Engineer: What is the target, and where does the binder sit?

Analyst: The target is a pilin from Fluviicoccus, possibly just one domain of it. The site is a mostly helical surface, with alanines and other nonpolar residues flanked by charged side chains and loops.

Engineer: The target sequence is: MAFQDRPCTGSARPLKSRVDARRSAAKPAVPVPVAVAPAVTTTPPQRAAIAEGMALLAPVKVQLVEYYQSQGRFPASNAALGLPPANQYVRRAVIGLEVRPKGVLLVRFNGQSGVEGGEVRLQADVSKPHMGLGWECTTPSFRDIAEWAGSCRYTGN

The starting design, a 63-residue minibinder, is: YYYYLLLMKYYDPQLYRMFIDDVREIREIFDADPDADREEERELLEELFRFYIYRFLNRLRRR

Backbone model:
Amino acid sequence: MAFQDRPCTGSARPLKSRVDARRSAAKPAVPVPVAVAPAVTTTPPQRAAIAEGMALLAPVKVQLVEYYQSQGRFPASNAALGLPPANQYVRRAVIGLEVRPKGVLLVRFNGQSGVEGGEVRLQADVSKPHMGLGWECTTPSFRDIAEWAGSCRYTGN
Amino acid sequence: YYYYLLLMKYYDPQLYRMFIDDVREIREIFDADPDADREEERELLEELFRFYIYRFLNRLRRR
């Protein structure tokens, strides 16, 4: 008996799952996982993460417009606008911002957005040259985006 | 501050319009969630505001 400090076994693993408590999450599953209460209740909602990306894109849109107006073409890269490399754009939810050819801007997010590696894409729209550049927003990642960011639409698949 | 916004609206209306559009977009996203983190919204709008003011002054100086 004493030699069975096997307790380690019964306890450990497998299975535990139920832990889930496994799925248990359920139990304390009081709808509010108190455990995280404070802080994390301020876990940025998916919307706040996307708003961070849009705010970060704003200066880049301005610079792209100025570039387009002075050069008659779109910049092909972050460097063409004098911007840091894409992976230096790191914030709470944003993990990168990239200028691509043909008037495309991409921002990528970490899991706080709801989709690790999720992406929002802006396409400059030159169909109304007398009004300057418009911007079309799409995302292959955020299925419900139009419900809270009506200017953006989901293009998944 | 909005003092600079009045100057921007008058002297650089294209930049002003871009600013207003960006603010509207961000506010729309946060308004869709009444429980959204207002502190985070404020931080984003303040950073945005500082950028546009800086850019406006820079563009005036180059003229």
């Amino acid at each position: 008996m004493a030699f069975q400090d096997r307790p380690c076994t019964g306890s450990a693993r497998p299975l535990k799952s139920r832990v889930d408590a496994r799925r248990s999450a359920a139990k304390p599953a009081v709808p509010v996982p108190v455990a995280v209460a404070p802080a994390v209740t301020t876990t940025p909602p998916q919307r706040a993460a996307i708003a961070e990306g849009m705010a970060l894109l704003a200066p880049v849109k301005v610079q792209l417009v100025e570039y387009y107006q002075s050069q008659g073409r779109f910049p092909a890269s972050n460097a063409a606008l004098g911007l840091p490399p894409a992976n230096q754009y790191v914030r709470r939810a944003v993990i990168g911002l990239e200028v691509r050819p043909k008037g495309v801007l991409l921002v990528r997010f970490n899991g706080q957005s709801g989709v690790e590696g999720g992406e929002v894409r802006l396409q400059a729209d030159v169909s109304k040259p007398h009004m300057g550049l418009g911007w079309e927003c799409t995302t292959p990642s955020f299925r419900d985006i139009a419900e809270w960011a009506g200017s953006c639409r989901y293009t998944g698949n | 501050y909005y003092y600079y916004l009045l100057l921007m609206k008058y002297y650089d209306p294209q930049l002003y319009r871009m600013f207003i559009d960006d603010v509207r977009e961000i506010r729309e996203i946060f308004d869709a969630d009444p429980d959204a983190d207002r502190e985070e919204e404020r931080e984003l709008l303040e950073e945005l505001f500082r950028f546009y003011i800086y850019r406006f002054l820079n563009r005036l100086r180059r003229r």

How should I read the results?

Analyst: Every structure and binding effect here is a computational prediction, not a measurement. Each step mutates the template, meaning the best design so far. The binder meets the target through its second and third helices.

Engineer: The first step combines I29P, R55K and R59K. In helix 2, I29 rests against target R47, A51, W148 and A149, while both arginines, in helix 3, form salt bridges with target E66. Is the variant predicted to retain less affinity than the template?

Analyst: No, it is predicted to retain about the same, so the template stays. P29 loses target A149. K55 keeps its bridge and packs against target V62, K59 only grazes E66, and binder E25 gains a bridge to target K61. The gains may offset the losses.

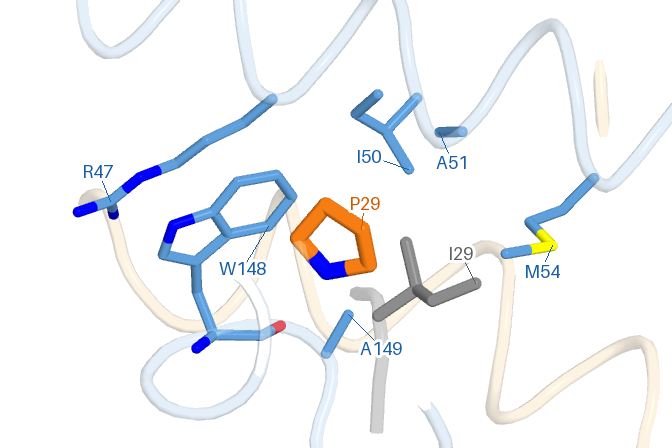
I29P near target R47, A51, W148 and A149, with the old side chain gray, the new one orange and target residues blue. Throughout, dashed lines are the polar contacts of just the one model drawn; a bond that most other predictions lack is treated as absent in the text.

Engineer: F51Y changes a helix 3 ring lying against target P59 and V62. Is this version a better predicted binder?

Analyst: No, they're about on par in the predictions, and it isn't kept. Tyrosine holds both contacts, so the added hydroxyl seems to be tolerated without contributing much.

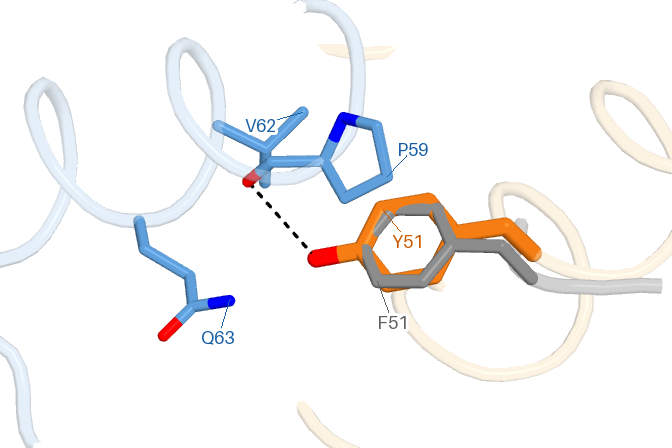
F51Y beside target P59, V62 and Q63.

Engineer: E28D shortens a helix 2 residue that just brushes target W148. Does that represent a predicted improvement?

Analyst: No, computed binding is neither better nor worse, and E28 stays. Aspartate keeps the charge and the same faint contact, probably too peripheral for its length to matter.

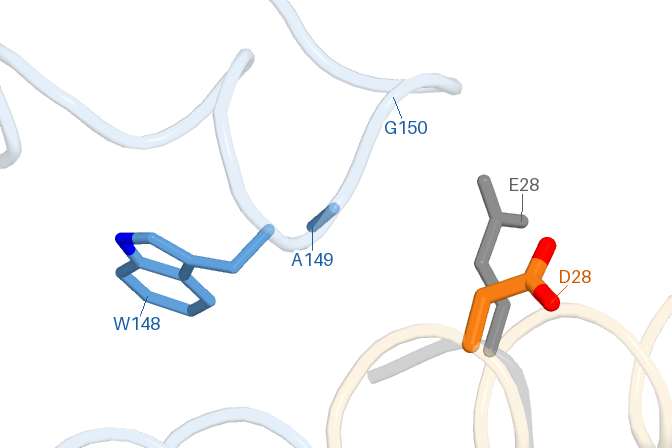
E28D near target W148, A149 and G150.

Engineer: In helix 3, L44 packs against target A51, E52 and A55. Does L44F leave predicted binding unchanged?

Analyst: No, predicted binding goes down, so leucine stays. The ring reaches the same residues, but binder E25 loses its hydrogen bond to target S151, and binder F30 loses target A48. The extra bulk may shift how the binder sits.

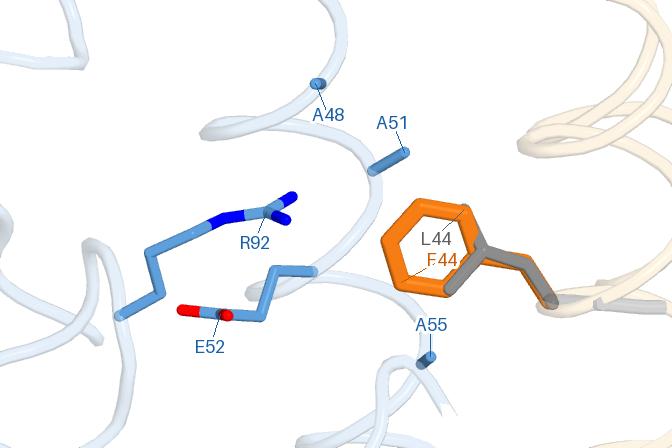
L44F near target A51, E52 and A55, with the old binder laid onto the new pose.

Engineer: E28Y, D33E and F51W come together. E28 skims target W148, loop residue D33 leans on target R47, and F51 covers target P59 and V62. Is less affinity expected?

Analyst: Yes, far less is expected, and the set is dropped. The variant has no reliable placement on the target, so contacts can't explain the loss or single out a mutation.

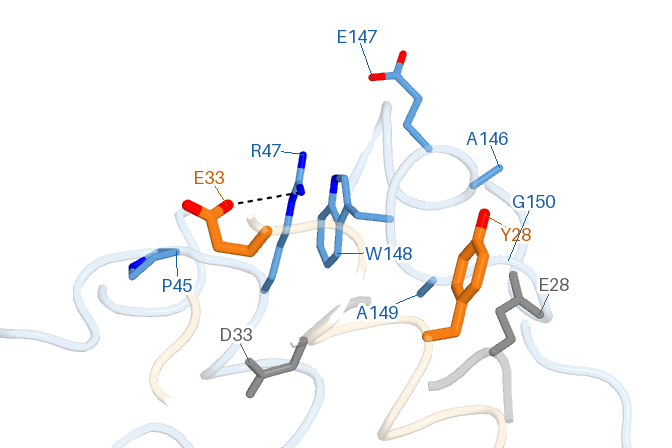
E28Y and D33E near target R47 and W148.

Engineer: Next are R17T, F30Y and R55N. In helix 2, R17 hardly reaches target M131 and F30 sits on target A48 and A51. R55 pairs with target E66. Is this modelled as the better binder?

Analyst: No, it's modelled as a poorer one and discarded. Its pose is uncertain. Losing the positive charge or putting a hydroxyl against alanines could hurt, but this step can't separate the causes.

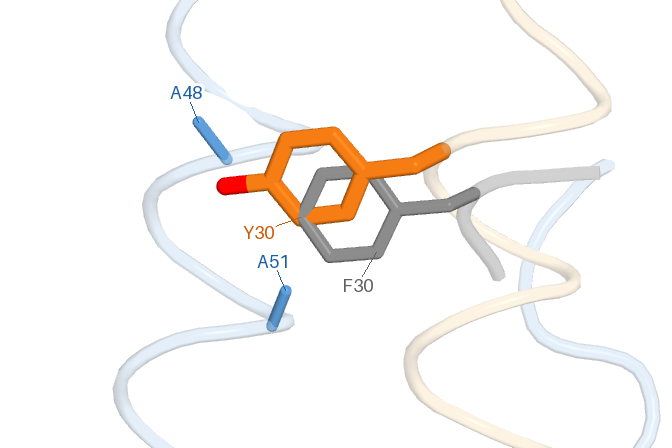
F30Y beside target A48 and A51.

Engineer: E40F replaces a helix 3 glutamate that makes only glancing contact with target A48 and R92. Is that an improvement in predicted binding?

Analyst: Yes, a predicted improvement, and the variant becomes the template. F40 packs against target A48, E52 and R92. The ring likely covers the alanine and the nonpolar stems of the charged residues, and removing a negative charge near E52 may also help.

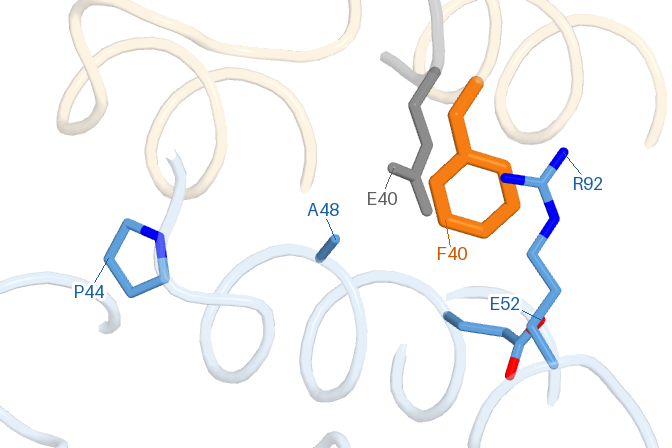
E40F among target A48, E52 and R92.

Engineer: Now take Q14R, F30H and D33N. Q14, in helix 2, lightly touches target V65, Q69 and G132. F30 meets target A48 and A51, and D33 meets target R47. Is computed binding unchanged?

Analyst: No, computed binding falls sharply, and the template stands. No dependable pose emerges. Histidine may be too polar for the alanine patch, though either accompanying mutation could be responsible.

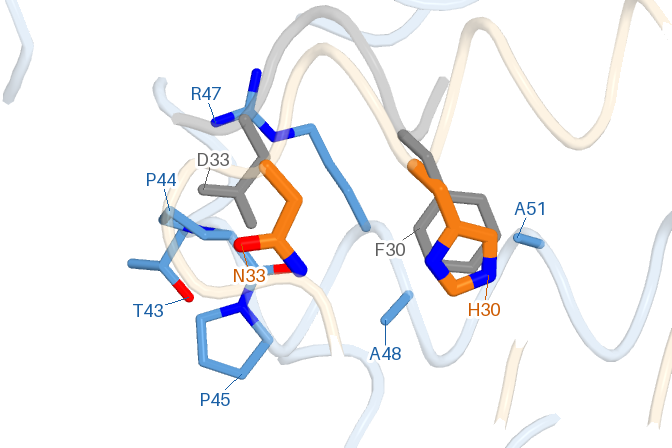
D33N and F30H near target P44, R47, A48 and A51.

Engineer: A32, in helix 2, lies against target W148. Does the A32S variant retain less predicted affinity?

Analyst: No, it is predicted to hold more, and A32S joins E40F in the template. Serine keeps the tryptophan contact and hydrogen-bonds to target R47. It apparently adds a polar interaction while staying small enough to fit.

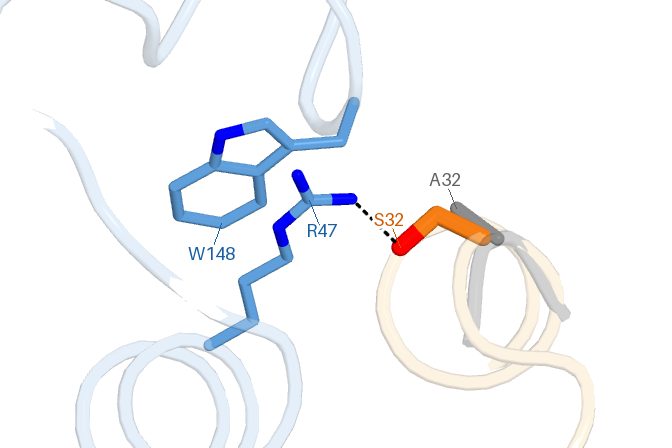
A32S beside target R47 and W148.

Engineer: I29V trims the side chain touching target R47, A51, W148 and A149. Is it expected to be a better binder?

Analyst: No, a poorer one is expected, so isoleucine stays. Valine, a carbon smaller, loses target A149. Looser packing is plausible, but proline loses that contact too, with no net cost alongside the two lysine mutations, so the explanation is incomplete.

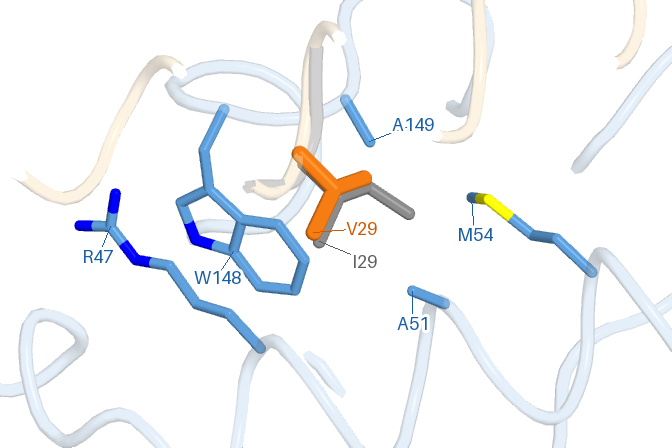
I29V near target R47, A51, W148 and A149, with the old binder laid onto the new pose.

Engineer: L44P replaces the leucine facing target A51, E52 and A55. Does modelled binding improve?

Analyst: No, it's a large predicted regression and isn't carried forward. Proline keeps only A51, and binder F40 loses target E52, though binder E47 gains a salt bridge to target R91. Proline covers less surface and lacks a backbone amide hydrogen, so it probably disturbs helix 3 as well.

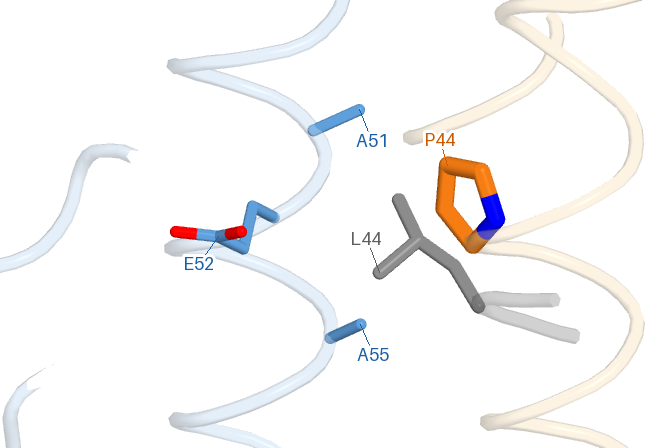
L44P opposite target A51, E52 and A55.

Engineer: R55G removes a side chain that bridges to target E66. Does that leave predicted binding unchanged?

Analyst: No, predicted binding drops steeply, and arginine stays. Glycine makes no lasting target contact and may loosen the helix. The earlier combinations, neutral with lysine and worse with asparagine, also fit a need for positive charge here.

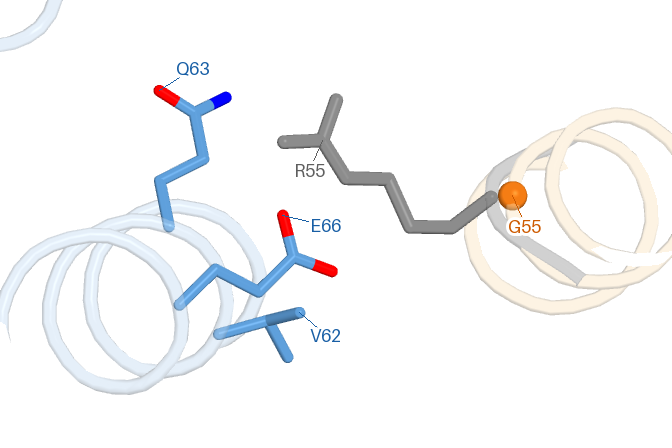
R55G near target V62, Q63 and E66.

Engineer: I26, in helix 2, rests on target A55. Is I26Y predicted to retain less affinity?

Analyst: Yes, much less in the prediction, so it's set aside. There is no trustworthy pose to read contacts from. Tyrosine may simply be too large where the binder lies close to the target helix.

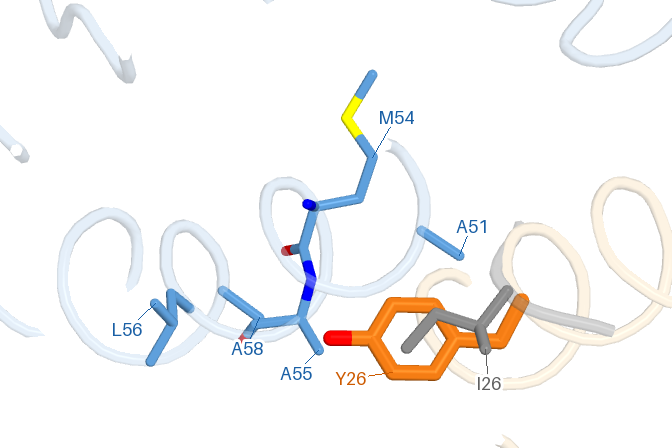
I26Y near target M54, A55 and A58, with the variant laid onto the earlier design's pose.

Engineer: Its neighbor E25 packs against target M54 and hydrogen-bonds to target S151. Is the E25Y version a better predicted binder?

Analyst: No, it's predicted to be far poorer, and glutamate stays. Tyrosine lies against target M54, A149 and S151, but the hydrogen bond is gone. Added packing seems a poor substitute for the carboxylate's polar interactions.

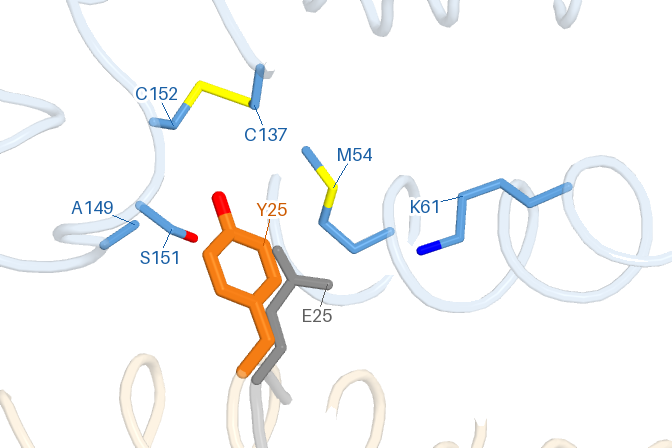
E25Y among target M54, K61, A149 and S151.

Engineer: E25D, F40Y and L44E form one step. E25 meets target M54 and S151, F40 meets target A48, E52 and R92, and L44 meets target A51, E52 and A55. Is there a computed improvement?

Analyst: No, a large computed regression, and none is kept. D25 still bonds to S151 but loses M54, while Y40 and E44 scarcely reach the target. Putting an acid in the nonpolar contact near target E52 looks costly, although all three positions lose packing.

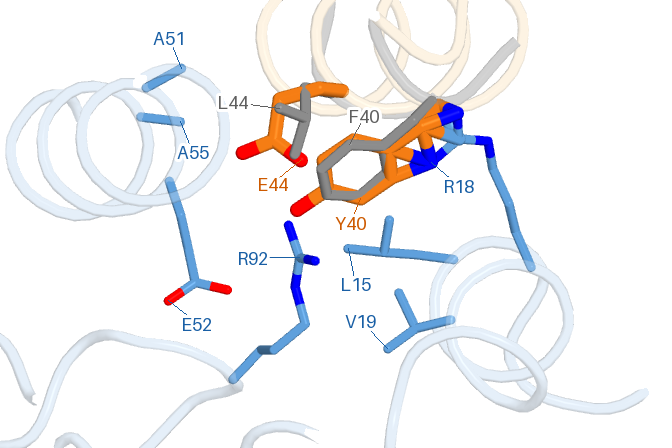
F40Y and L44E near target A51, E52, A55 and R92, with the old binder laid onto the new pose.

Engineer: Binder Y52, in helix 3, sits against target V62. Does Y52I leave modelled binding unchanged?

Analyst: Yes, modelled binding is essentially unchanged, and the template stays. Isoleucine only brushes V62, while binder L48 gains target A58 and P59, which may compensate.

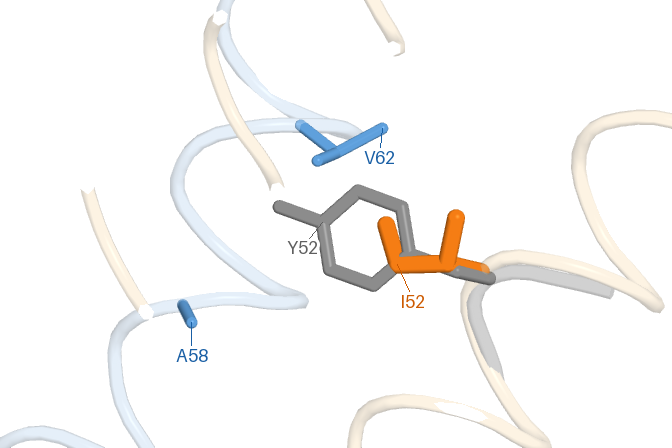
Y52I beside target A58 and V62.

Engineer: F51M replaces the ring on target P59 and V62. Is the variant expected to retain less affinity?

Analyst: Yes, less is expected, so F51 remains. Methionine keeps P59 but loses V62, and binder E25 loses target M54. New salt bridges elsewhere don't make up the difference. Since tyrosine is tolerated here, a ring of phenylalanine's size probably spans this patch better than a flexible chain.

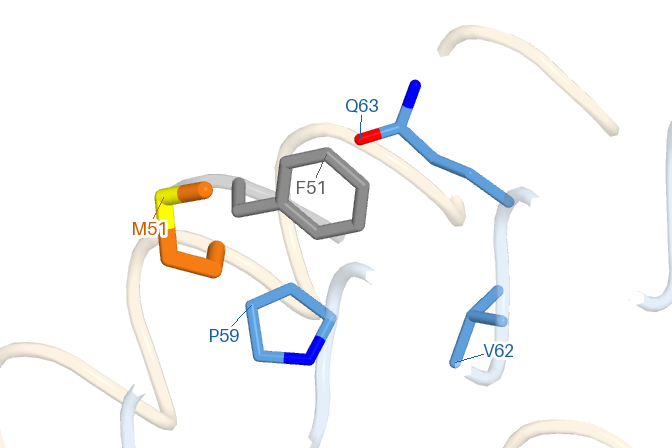
F51M beside target P59, V62 and Q63.

Engineer: F19Y, F49R and Y52H come together. F19 in helix 2 and F49 in helix 3 have no consistent target contact, while Y52 touches target V62. Is this version predicted to be the better binder?

Analyst: Yes, it's the better predicted binder, and all three enter the template. Y19 and R49 still make no stable contact, H52 grazes target A58 and V62, and binder L48 gains target A58. The contacts don't explain the gain, since L48 also packs more in the neutral Y52I variant, and no single mutation can take the credit.

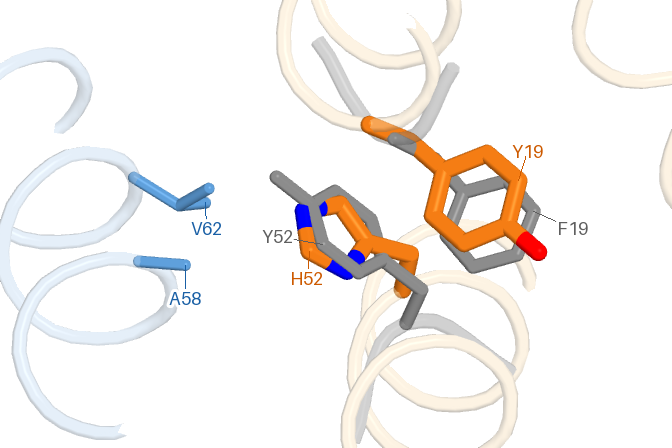
Y52H and F19Y with target A58 and V62.

Engineer: L44W puts tryptophan where leucine meets target A51, E52 and A55. Does it represent a predicted improvement?

Analyst: No, a large predicted regression, so leucine stays. Tryptophan trades target A51 for L56, and binder E43 loses its salt bridge to target R92. As with phenylalanine, an oversized side chain seems to disrupt contacts elsewhere.

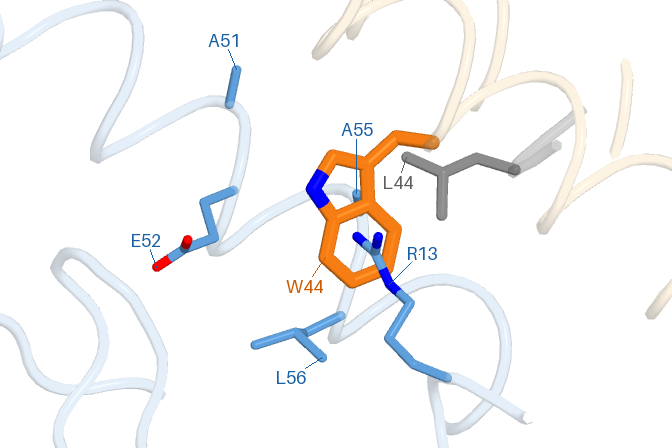
L44W near target A51, E52, A55 and L56.

Engineer: Which design is best overall?

Analyst: The one carrying F19Y, A32S, E40F, F49R and Y52H. It is predicted to bind far better than the start, and its interface is modelled with confidence.

Its sequence is: YYYYLLLMKYYDPQLYRMYIDDVREIREIFDSDPDADREFERELLEELRRFHIYRFLNRLRRR

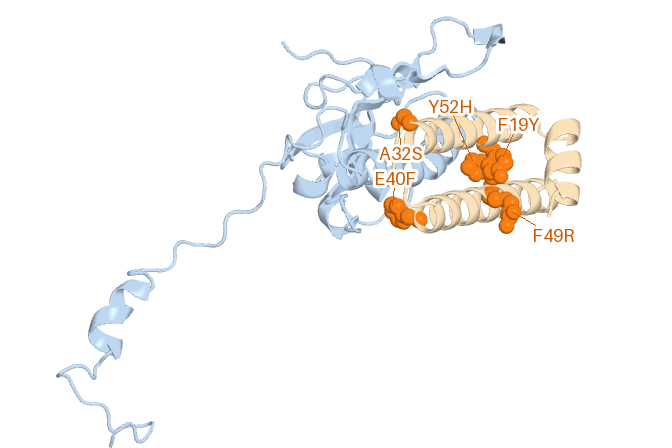
The whole final complex, with the target pale blue, the binder pale orange and side chains that differ from the start as orange spheres.

Engineer: What does this target want from a binder?

Analyst: The predictions favor medium-sized aliphatic side chains at binder positions 26, 29 and 44, fitted against the patch around target A51 and A55. They favor phenylalanine at 40, over target A48, E52 and R92, and phenylalanine or tyrosine at 51, over target P59 and V62. Binder F30 also covers the alanines, though its importance is never isolated.

Around that core, they favor glutamate at 25 for target S151, serine at 32 for target R47, and a positive charge at 55 for target E66. Binder positions 28 and 52 tolerate some change. The predictions argue against tyrosine at 25 or 26, valine at 29, methionine at 51 and glycine at 55. At 44, they favor keeping leucine and avoiding large rings, proline and probably negative charge.